Antibody substitutions against a DUF427 domain-containing protein

An aspartate sitting just after two consecutive prolines is the most distinctive residue of this site, putting a negative charge beside a stiff, nonpolar stretch of loop. The target is a DUF427 domain-containing protein from Polyporales, and the binder is an antibody Fv. All structures and binding effects here are computed, and none is measured.

Target sequence: MTVGINQHSAPDAVAFFWHNIMVKVSLSGTVLADSDDTITVEGNHYFPPDAVNAAALTPSTTHTTCPYKGVASYYNATLNGKTVVNDVAWYYPEPKEAANAIGGYVAFYKSKVDIDE

Starting Fv: VH: DVQLQESGPSLVKPSQTLSLTCSVTGDSVTRNQWSWIRKFPGNRLEYMGFVYSDGSPVYNPSLKSRISITRDTSKNQYYLDLNSVTTEDTATYYCANRRTHYWGQGTLVTVSA VL: DIVLTQSPATLSVTPGNSVSLSCRASQSILTFLHWYQQKSHESPRLLIKYASTLMSGIPSRFSGSGSGTDFTLSINSVETEDFGMYFCQQAQEQPRTFGGGTKLEIK

Folding the sequences together gives this model.
Amino acid sequence: MTVGINQHSAPDAVAFFWHNIMVKVSLSGTVLADSDDTITVEGNHYFPPDAVNAAALTPSTTHTTCPYKGVASYYNATLNGKTVVNDVAWYYPEPKEAANAIGGYVAFYKSKVDIDE
Amino acid sequence: DVQLQESGPSLVKPSQTLSLTCSVTGDSVTRNQWSWIRKFPGNRLEYMGFVYSDGSPVYNPSLKSRISITRDTSKNQYYLDLNSVTTEDTATYYCANRRTHYWGQGTLVTVSA
Amino acid sequence: DIVLTQSPATLSVTPGNSVSLSCRASQSILTFLHWYQQKSHESPRLLIKYASTLMSGIPSRFSGSGSGTDFTLSINSVETEDFGMYFCQQAQEQPRTFGGGTKLEIK
């Protein structure tokens, strides 16, 4: 998925897909998120926030801006009190209108985690 | 279709452990997330906790020193254990999946001497 | 914990009329709010997930709206089968919490 490169979310080009299929995110054997209620946008699985393992994620100081989705906030993966992966996940706490459907949902970088579906 | 059914004692004495079983049919306990919710007299609902598909639990912090949610994949069941109960734990206990679109019938547990 | 305040506590309505039930959150929960119906002697039934998404098999006379802190469940042309308790639940953060409920009863 080339979300960061092709983030121009012309309304007709951005699709939201709701799934009843279980998607699980793990890192080194620890579950980071687990849900059958995800939204797929540009090939990324967005998890409802209460399906995310809050004990394993800590806020990152990283923020990025998508002109169509808004400002993304990030999490680091923290295991046993130590940060093991920086900027493992992102979410849009205050999305712009085009991204209202995924506001507050959490997505994970595929290259940094294990995703099973 | 998916069905959930609670079973266990209807009466538990104070200081004892309340233990309930949820039997699941139509789905595997390893394929979904499974939760316990209780309804107190007076219609107050409390989400007690759930387990991820790998069995890892998440508990309501108000209960975390007393609650345990476990499962037996060979029986396709998951369990609630609530330690050191008081009369304030009297409630109807429900099992439900995380999406809460499948619920058991509920079982009233009274905590009384 | 996020507190959900439902109003009114009781709503009396004649079948055929339309009603709106309110749920207010103590802080923004974006769209992470669910609505349940519980009839006498039954388990709760999920009506609407994520503020506005109607669950399969729920009559189209039910609808949900709102985001942030203010949410509404609407029932157009109430049927006799709709009487019972209605609860909102936030699902933004653990622990999930419920509102105190609104009783919908026949006038």

HC and LC mark the binder's heavy and light chains, and numbering is sequential along each chain. Each candidate is made from the baseline, meaning the best design so far, and compared with it.

In the starting model that aspartate, target D50, forms salt bridges with HC R98 and LC R96. LC F32 lies against target P49, G103, G104 and Y105, LC K49 and LC Y50 meet target D37, and the first two heavy-chain CDRs gather around target D34.

The first candidate combines HC Y52L, HC S53F and LC A91G, and it scores far below the baseline. Before the change, HC Y52 in CDR-H2 rests on target V31 and D34 and hydrogen bonds to the backbone of target A51, while HC S53 hydrogen bonds to target D34. LC A91 in CDR-L3 only grazes target P49 and D50. The candidate cannot be placed reliably, so its contacts are unknown. Replacing hydroxyl-bearing side chains with hydrocarbon beside an aspartate is a plausible cost.

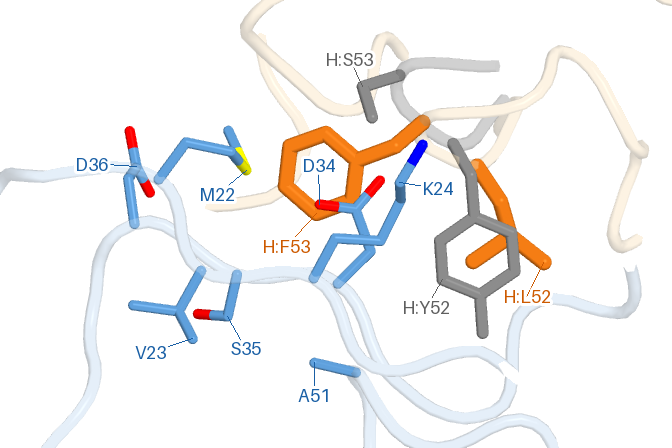
HC Y52L and HC S53F are laid onto the earlier pose near target M22, D34 and A51, with old side chains gray, new ones orange and target residues blue. These views use one predicted model apiece and draw its polar contacts as dashes; the text counts only contacts that most of the models share.

HC S53N, HC R98G and LC L30P together are predicted to weaken binding. Asparagine at HC 53 gives up the serine's hydrogen bonding and merely brushes target K24 and D34. Glycine at HC 98, in CDR-H3, removes the salt bridge to target D50 and a hydrogen bond to target S35. Proline at LC 30, in CDR-L1, loses the leucine's faint contact. Taking a positive partner away from target D50 looks costly, though its share cannot be separated. The starting design remains the baseline.

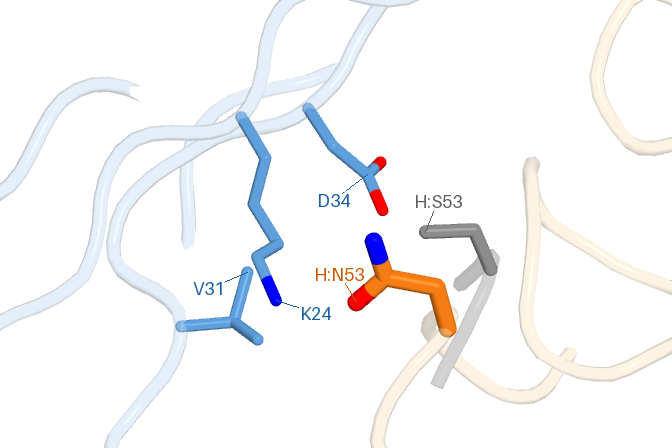
HC S53N is shown with target K24, V31 and D34.

LC L30Y, made alone, is predicted to be beneficial. The leucine hardly reaches target P93, G103 and G104, whereas the tyrosine lies against them and hydrogen bonds to the backbone of P93. Glycines leave the main chain exposed, which probably suits a flat ring with a polar tip. Elsewhere, HC R99 trades a hydrogen bond to target N20 for a salt bridge with target D37, LC F32 picks up target P48, and HC Y52 loses its packing against target V31 and D34. This candidate becomes the baseline.

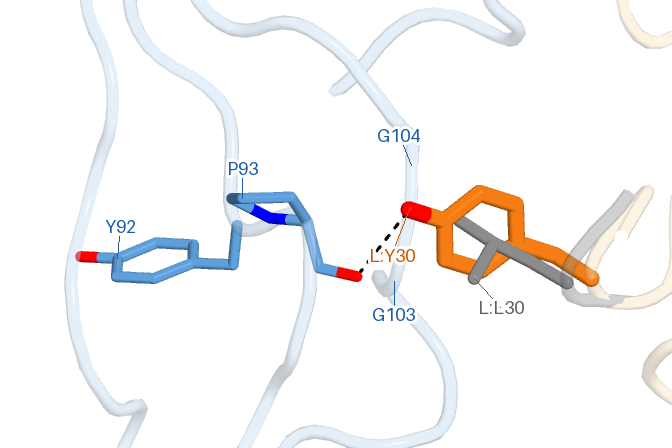
LC L30Y is shown with target Y92, P93, G103 and G104.

With HC R31N, LC K49D and LC A91V, the predicted effect is neutral. HC 31, in CDR-H1, skims target M22 with either side chain, and valine at LC 91 stays at the margin of target D50. The framework substitution LC K49D removes a salt bridge with target D37. That bridge may be dispensable, or its loss may be offset as HC Y52 settles back against target V31 and D34 and HC R98 hydrogen bonds to target S35. None of these substitutions is kept.

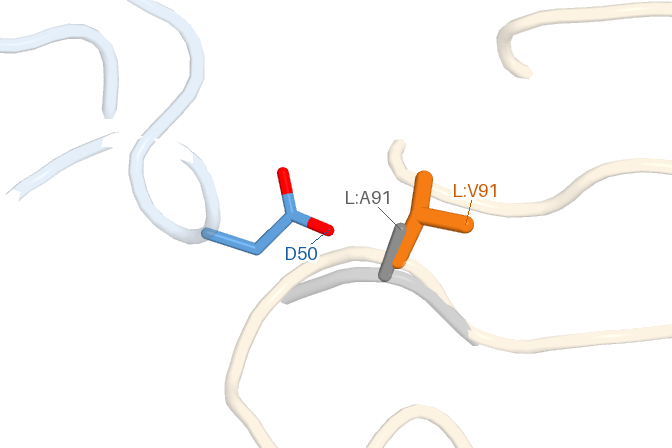
LC A91V appears beside target D50.

Next come HC S53T, LC Y30R and LC Y50V, and the modelled interface deteriorates. Threonine at HC 53 still hydrogen bonds to target D34 and adds packing there and on target M22. Arginine at LC 30 preserves the bond to the target P93 backbone, but its packing shrinks to target G104. Valine at LC 50, in CDR-L2, loses the tyrosine's hydrogen bond to target D37 and its contact with D37 and P48. The missing rings probably outweigh whatever threonine adds, and the baseline stands.

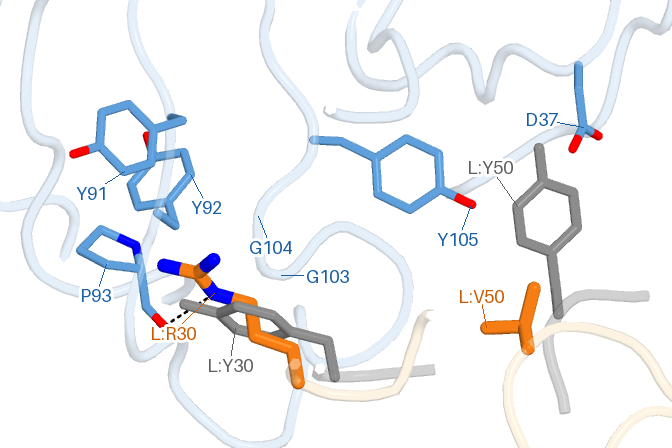
LC Y30R and LC Y50V are shown with target D37, P93, G103 and G104.

A candidate carrying LC Y30N, LC F32V and LC A91K is predicted to bind much worse. In the baseline, LC Y30 and LC F32 between them cover target P48, P49, P93 and G103 through Y105. No trustworthy pose emerges for the candidate, but the smaller side chains would presumably leave much of that surface bare. Lysine at LC 91 could complement target D50 in charge, yet may be too long for the space.

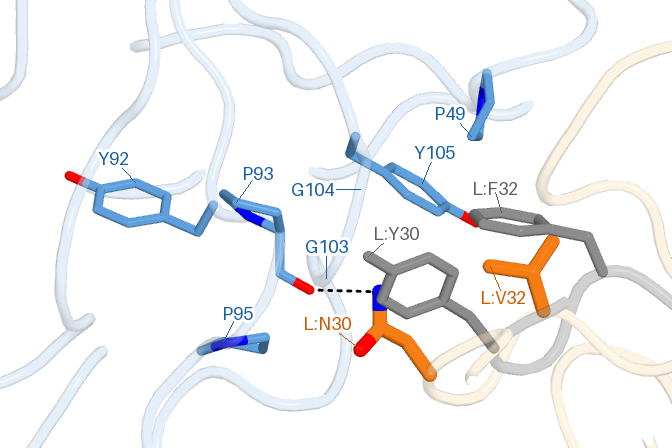
LC Y30N and LC F32V are shown with target P49, P93, G104 and Y105.

The combination of HC Y52W, LC T31I and LC A91G scores above the baseline. Tyrosine at HC 52 hydrogen bonds to the backbone of target V52 and N53 and leans on N53. Tryptophan exchanges those bonds for broad contact across target V31, D34, A51, V52 and N53, and nearby HC D54 gains a hydrogen bond to the target V31 backbone. LC I31 just reaches target Y105, where threonine has no lasting contact, and LC G91 forms a main-chain hydrogen bond with the backbone of target D50. The larger ring and the closer approach of CDR-L3 may both contribute. All three substitutions are carried forward.

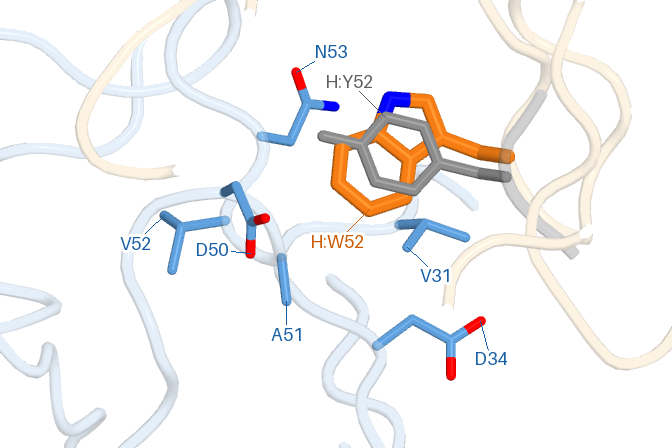
HC Y52W is shown with target V31, D34, A51, V52 and N53.

LC G91A with LC R96L scores about level with the baseline. Alanine retains the main-chain bond to target D50 and packs against that residue, so the bond does not require glycine. Leucine at LC 96, in CDR-L3, gives up the arginine's salt bridge, hydrogen bond and packing with target D50. One reading is that HC R98 is enough of a partner for that charge. The baseline is unchanged.

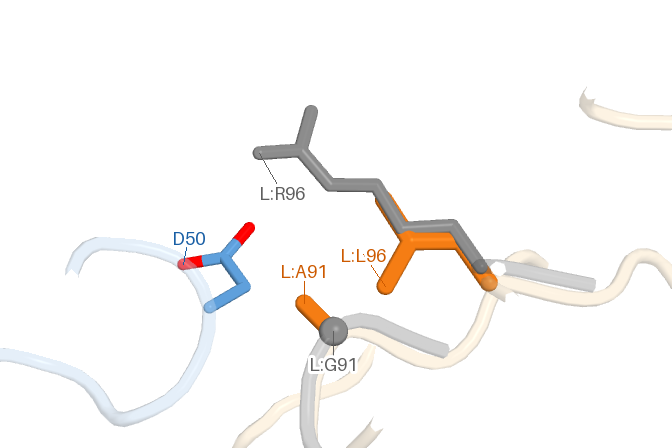
LC G91A and LC R96L appear with target D50.

Pairing LC F32Y with LC Y50M is predicted to be strongly deleterious. The baseline phenylalanine sits against target P48, P49, G104 and Y105, and LC Y50 spans target D37 and P48. The new pose is too uncertain to read. An added hydroxyl at LC 32 may lack room or a polar partner, and methionine cannot donate the tyrosine's hydrogen bond to target D37. Either substitution could be responsible.

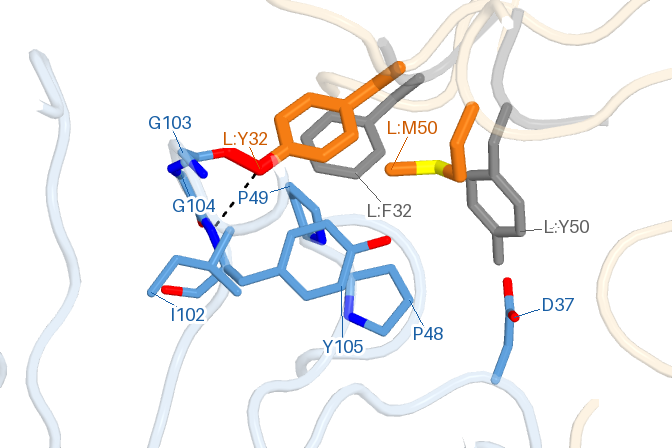
LC F32Y and LC Y50M are shown with target D37, P48, P49 and Y105.

LC Q92K with LC R96L is predicted to strengthen binding. Lysine at LC 92, in CDR-L3, only grazes target P49, as the glutamine does, and leucine again leaves just a marginal contact with target D50 in place of the salt bridge. The contacts do not explain the gain. Lysine may suit this acidic site at longer range, and removing arginine may spare the cost of stripping water from a charge, but neither substitution is tested alone. Both join the baseline.

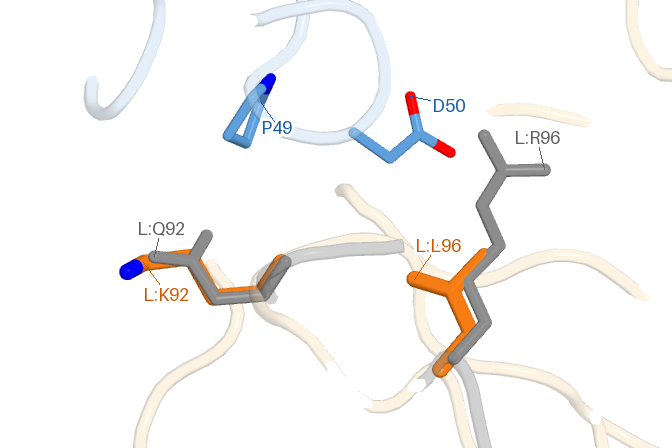
LC R96L and LC Q92K are shown with target P49 and D50.

With LC F32V, LC H34Y and LC Y50F, the modelled interface deteriorates sharply. Valine at LC 32 holds on to target P49 but loses P48, G104 and Y105. Phenylalanine at LC 50 keeps the ring's packing on target D37 and P48 without the hydrogen bond. Tyrosine at LC 34, in CDR-L1, gains a hydrogen bond to target D50, which the histidine scarcely reaches. That addition apparently cannot repay the losses, and the set is dropped.

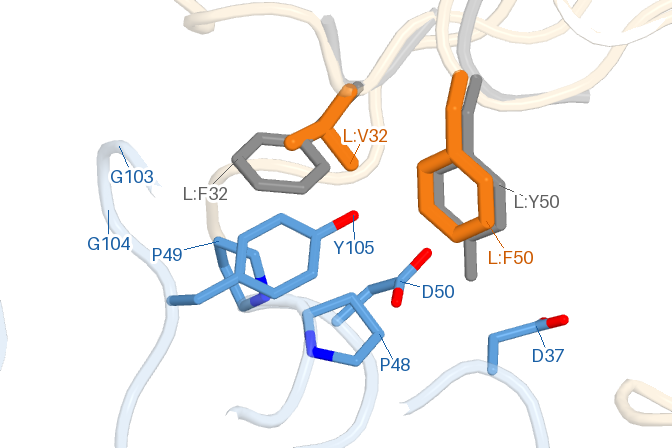
LC F32V and LC Y50F appear with target D37, P48, P49 and Y105.

LC Y30S, on its own, is predicted to bind worse. Serine has a hydroxyl too, but it makes no bond to the target P93 backbone, and the packing across target P93, G103 and G104 dwindles to a faint touch on G103. This suggests that the position needs the ring's reach and surface, which a short polar side chain cannot supply. Tyrosine stays.

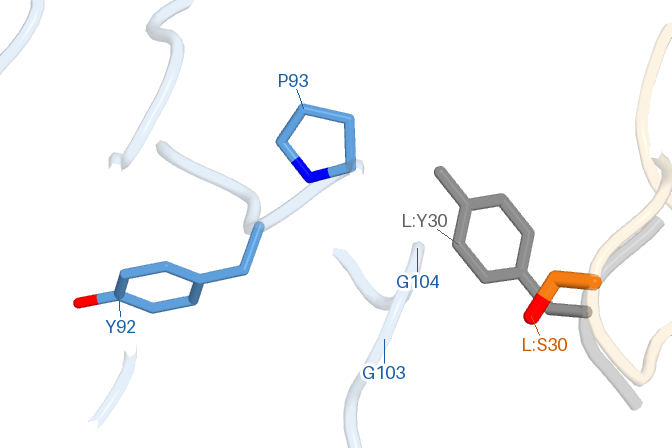
LC Y30S is shown with target Y92, P93, G103 and G104.

The pair LC Y30I and LC G91H scores far below the baseline. Isoleucine skims target G103 and G104 and loses P93, offering as little as the original leucine. Histidine at LC 91 packs against target D50 and hydrogen bonds to it, but the bond between the two backbones disappears. Losing the tyrosine probably explains part of the drop, and the bulk of histidine may add to it.

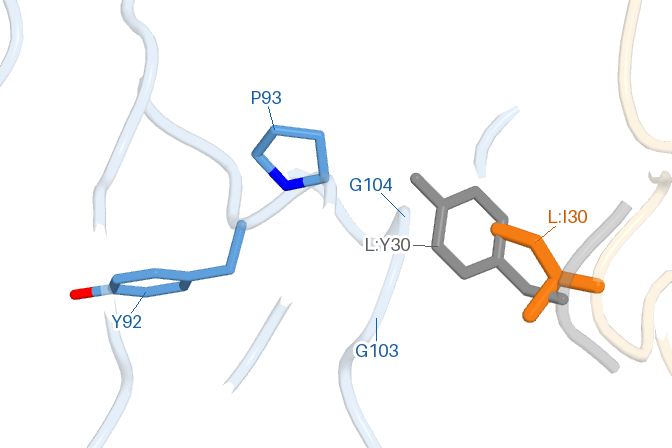
LC Y30I appears with target Y92, P93, G103 and G104.

HC W52Y, HC D54S and LC Y30F are predicted to weaken binding greatly. In the baseline, HC W52 covers target V31 and A51 through N53, HC D54 bonds to the target V31 backbone, and LC Y30 bonds to the target P93 backbone. The candidate has no dependable pose. Phenylalanine lacks the hydroxyl for that last bond and both CDR-H2 side chains shrink, so separate parts of the interface may loosen together.

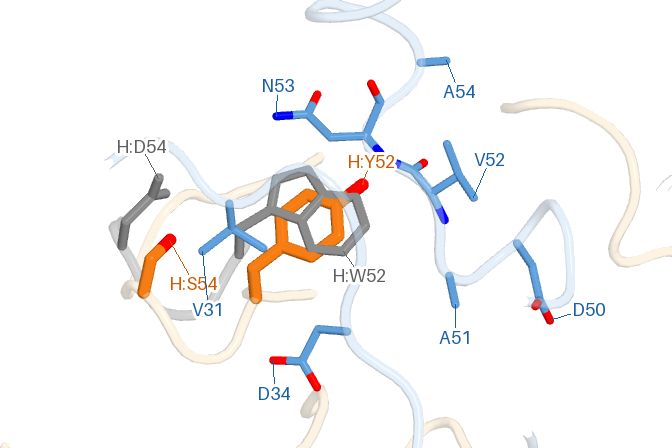
HC W52Y and HC D54S are shown with target V31, A51, V52 and N53.

Combining LC F32W, LC G91A and LC K92L is predicted to be highly deleterious. The binder shifts on the target. Tryptophan at LC 32 retains only target P49 from the phenylalanine's patch, LC 91 loses target D50, and the light contact of LC 92 moves from target P49 to A54. HC R31 and HC N32 find target D36, while HC D54 leaves target V31 and HC R99 leaves target M22. Since alanine at LC 91 is tolerated in an earlier candidate, an oversized ring at LC 32 is a reasonable suspect, though the lost lysine may also matter.

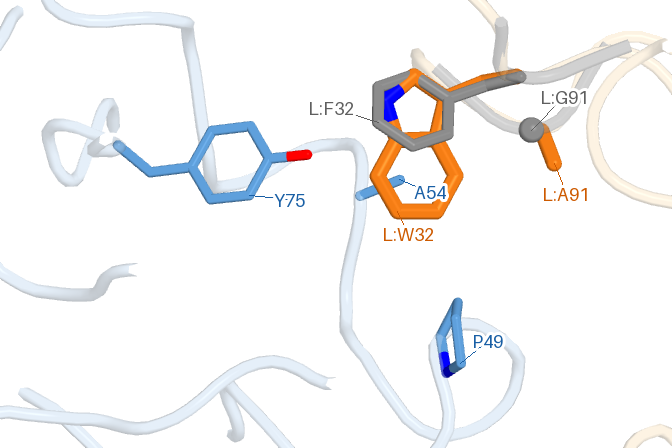
LC F32W and LC G91A are shown near target P49, A54 and Y75, with the old binder laid onto the new pose.

The best design overall carries HC Y52W together with LC L30Y, T31I, A91G, Q92K and R96L. It is predicted to bind far better than the starting Fv, and its interface is modelled with confidence.

Final Fv: VH: DVQLQESGPSLVKPSQTLSLTCSVTGDSVTRNQWSWIRKFPGNRLEYMGFVWSDGSPVYNPSLKSRISITRDTSKNQYYLDLNSVTTEDTATYYCANRRTHYWGQGTLVTVSA VL: DIVLTQSPATLSVTPGNSVSLSCRASQSIYIFLHWYQQKSHESPRLLIKYASTLMSGIPSRFSGSGSGTDFTLSINSVETEDFGMYFCQQGKEQPLTFGGGTKLEIK

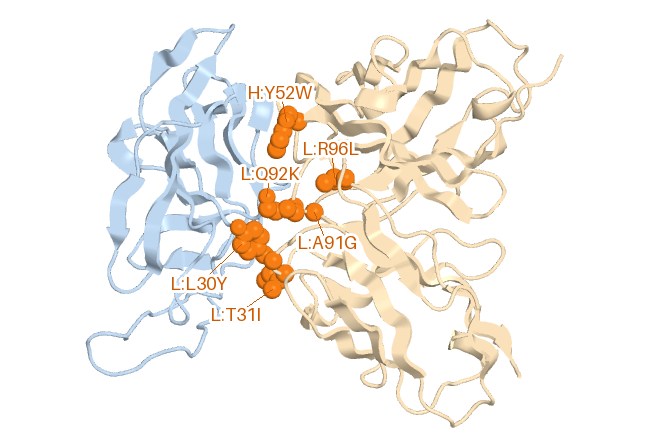
The whole final complex is shown with the target pale blue, the binder pale orange and the side chains that differ from the start as orange spheres.

For this target, the predictions favor well-fitted aromatic rings over the proline and glycine surfaces. The clearest case is tyrosine at LC 30, which covers target P93, G103 and G104 and outscores both leucine and serine in single substitutions. Evidence from combined substitutions supports phenylalanine at LC 32 against target P48, P49, G104 and Y105, tyrosine at LC 50 against target D37 and P48, and tryptophan at HC 52 across target V31 and A51 through N53.

Around those rings, the favored model gives the target's aspartates polar partners: HC R98 for D50, HC R99 for D36, LC K49 for D37 and HC Q33 for the backbone of D34. HC D54 holds the target V31 backbone, and a small residue at LC 91 meets the backbone of target D50. Not every salt bridge appears necessary, since those from LC 49 and LC 96 are each lost in combinations with no net predicted penalty. The predictions argue against designs that shrink the key rings, strip the hydroxyls from LC Y30 or LC Y50, enlarge LC F32, put a bulky side chain at LC 91 or remove HC R98, although most of those warnings rest on several substitutions made together.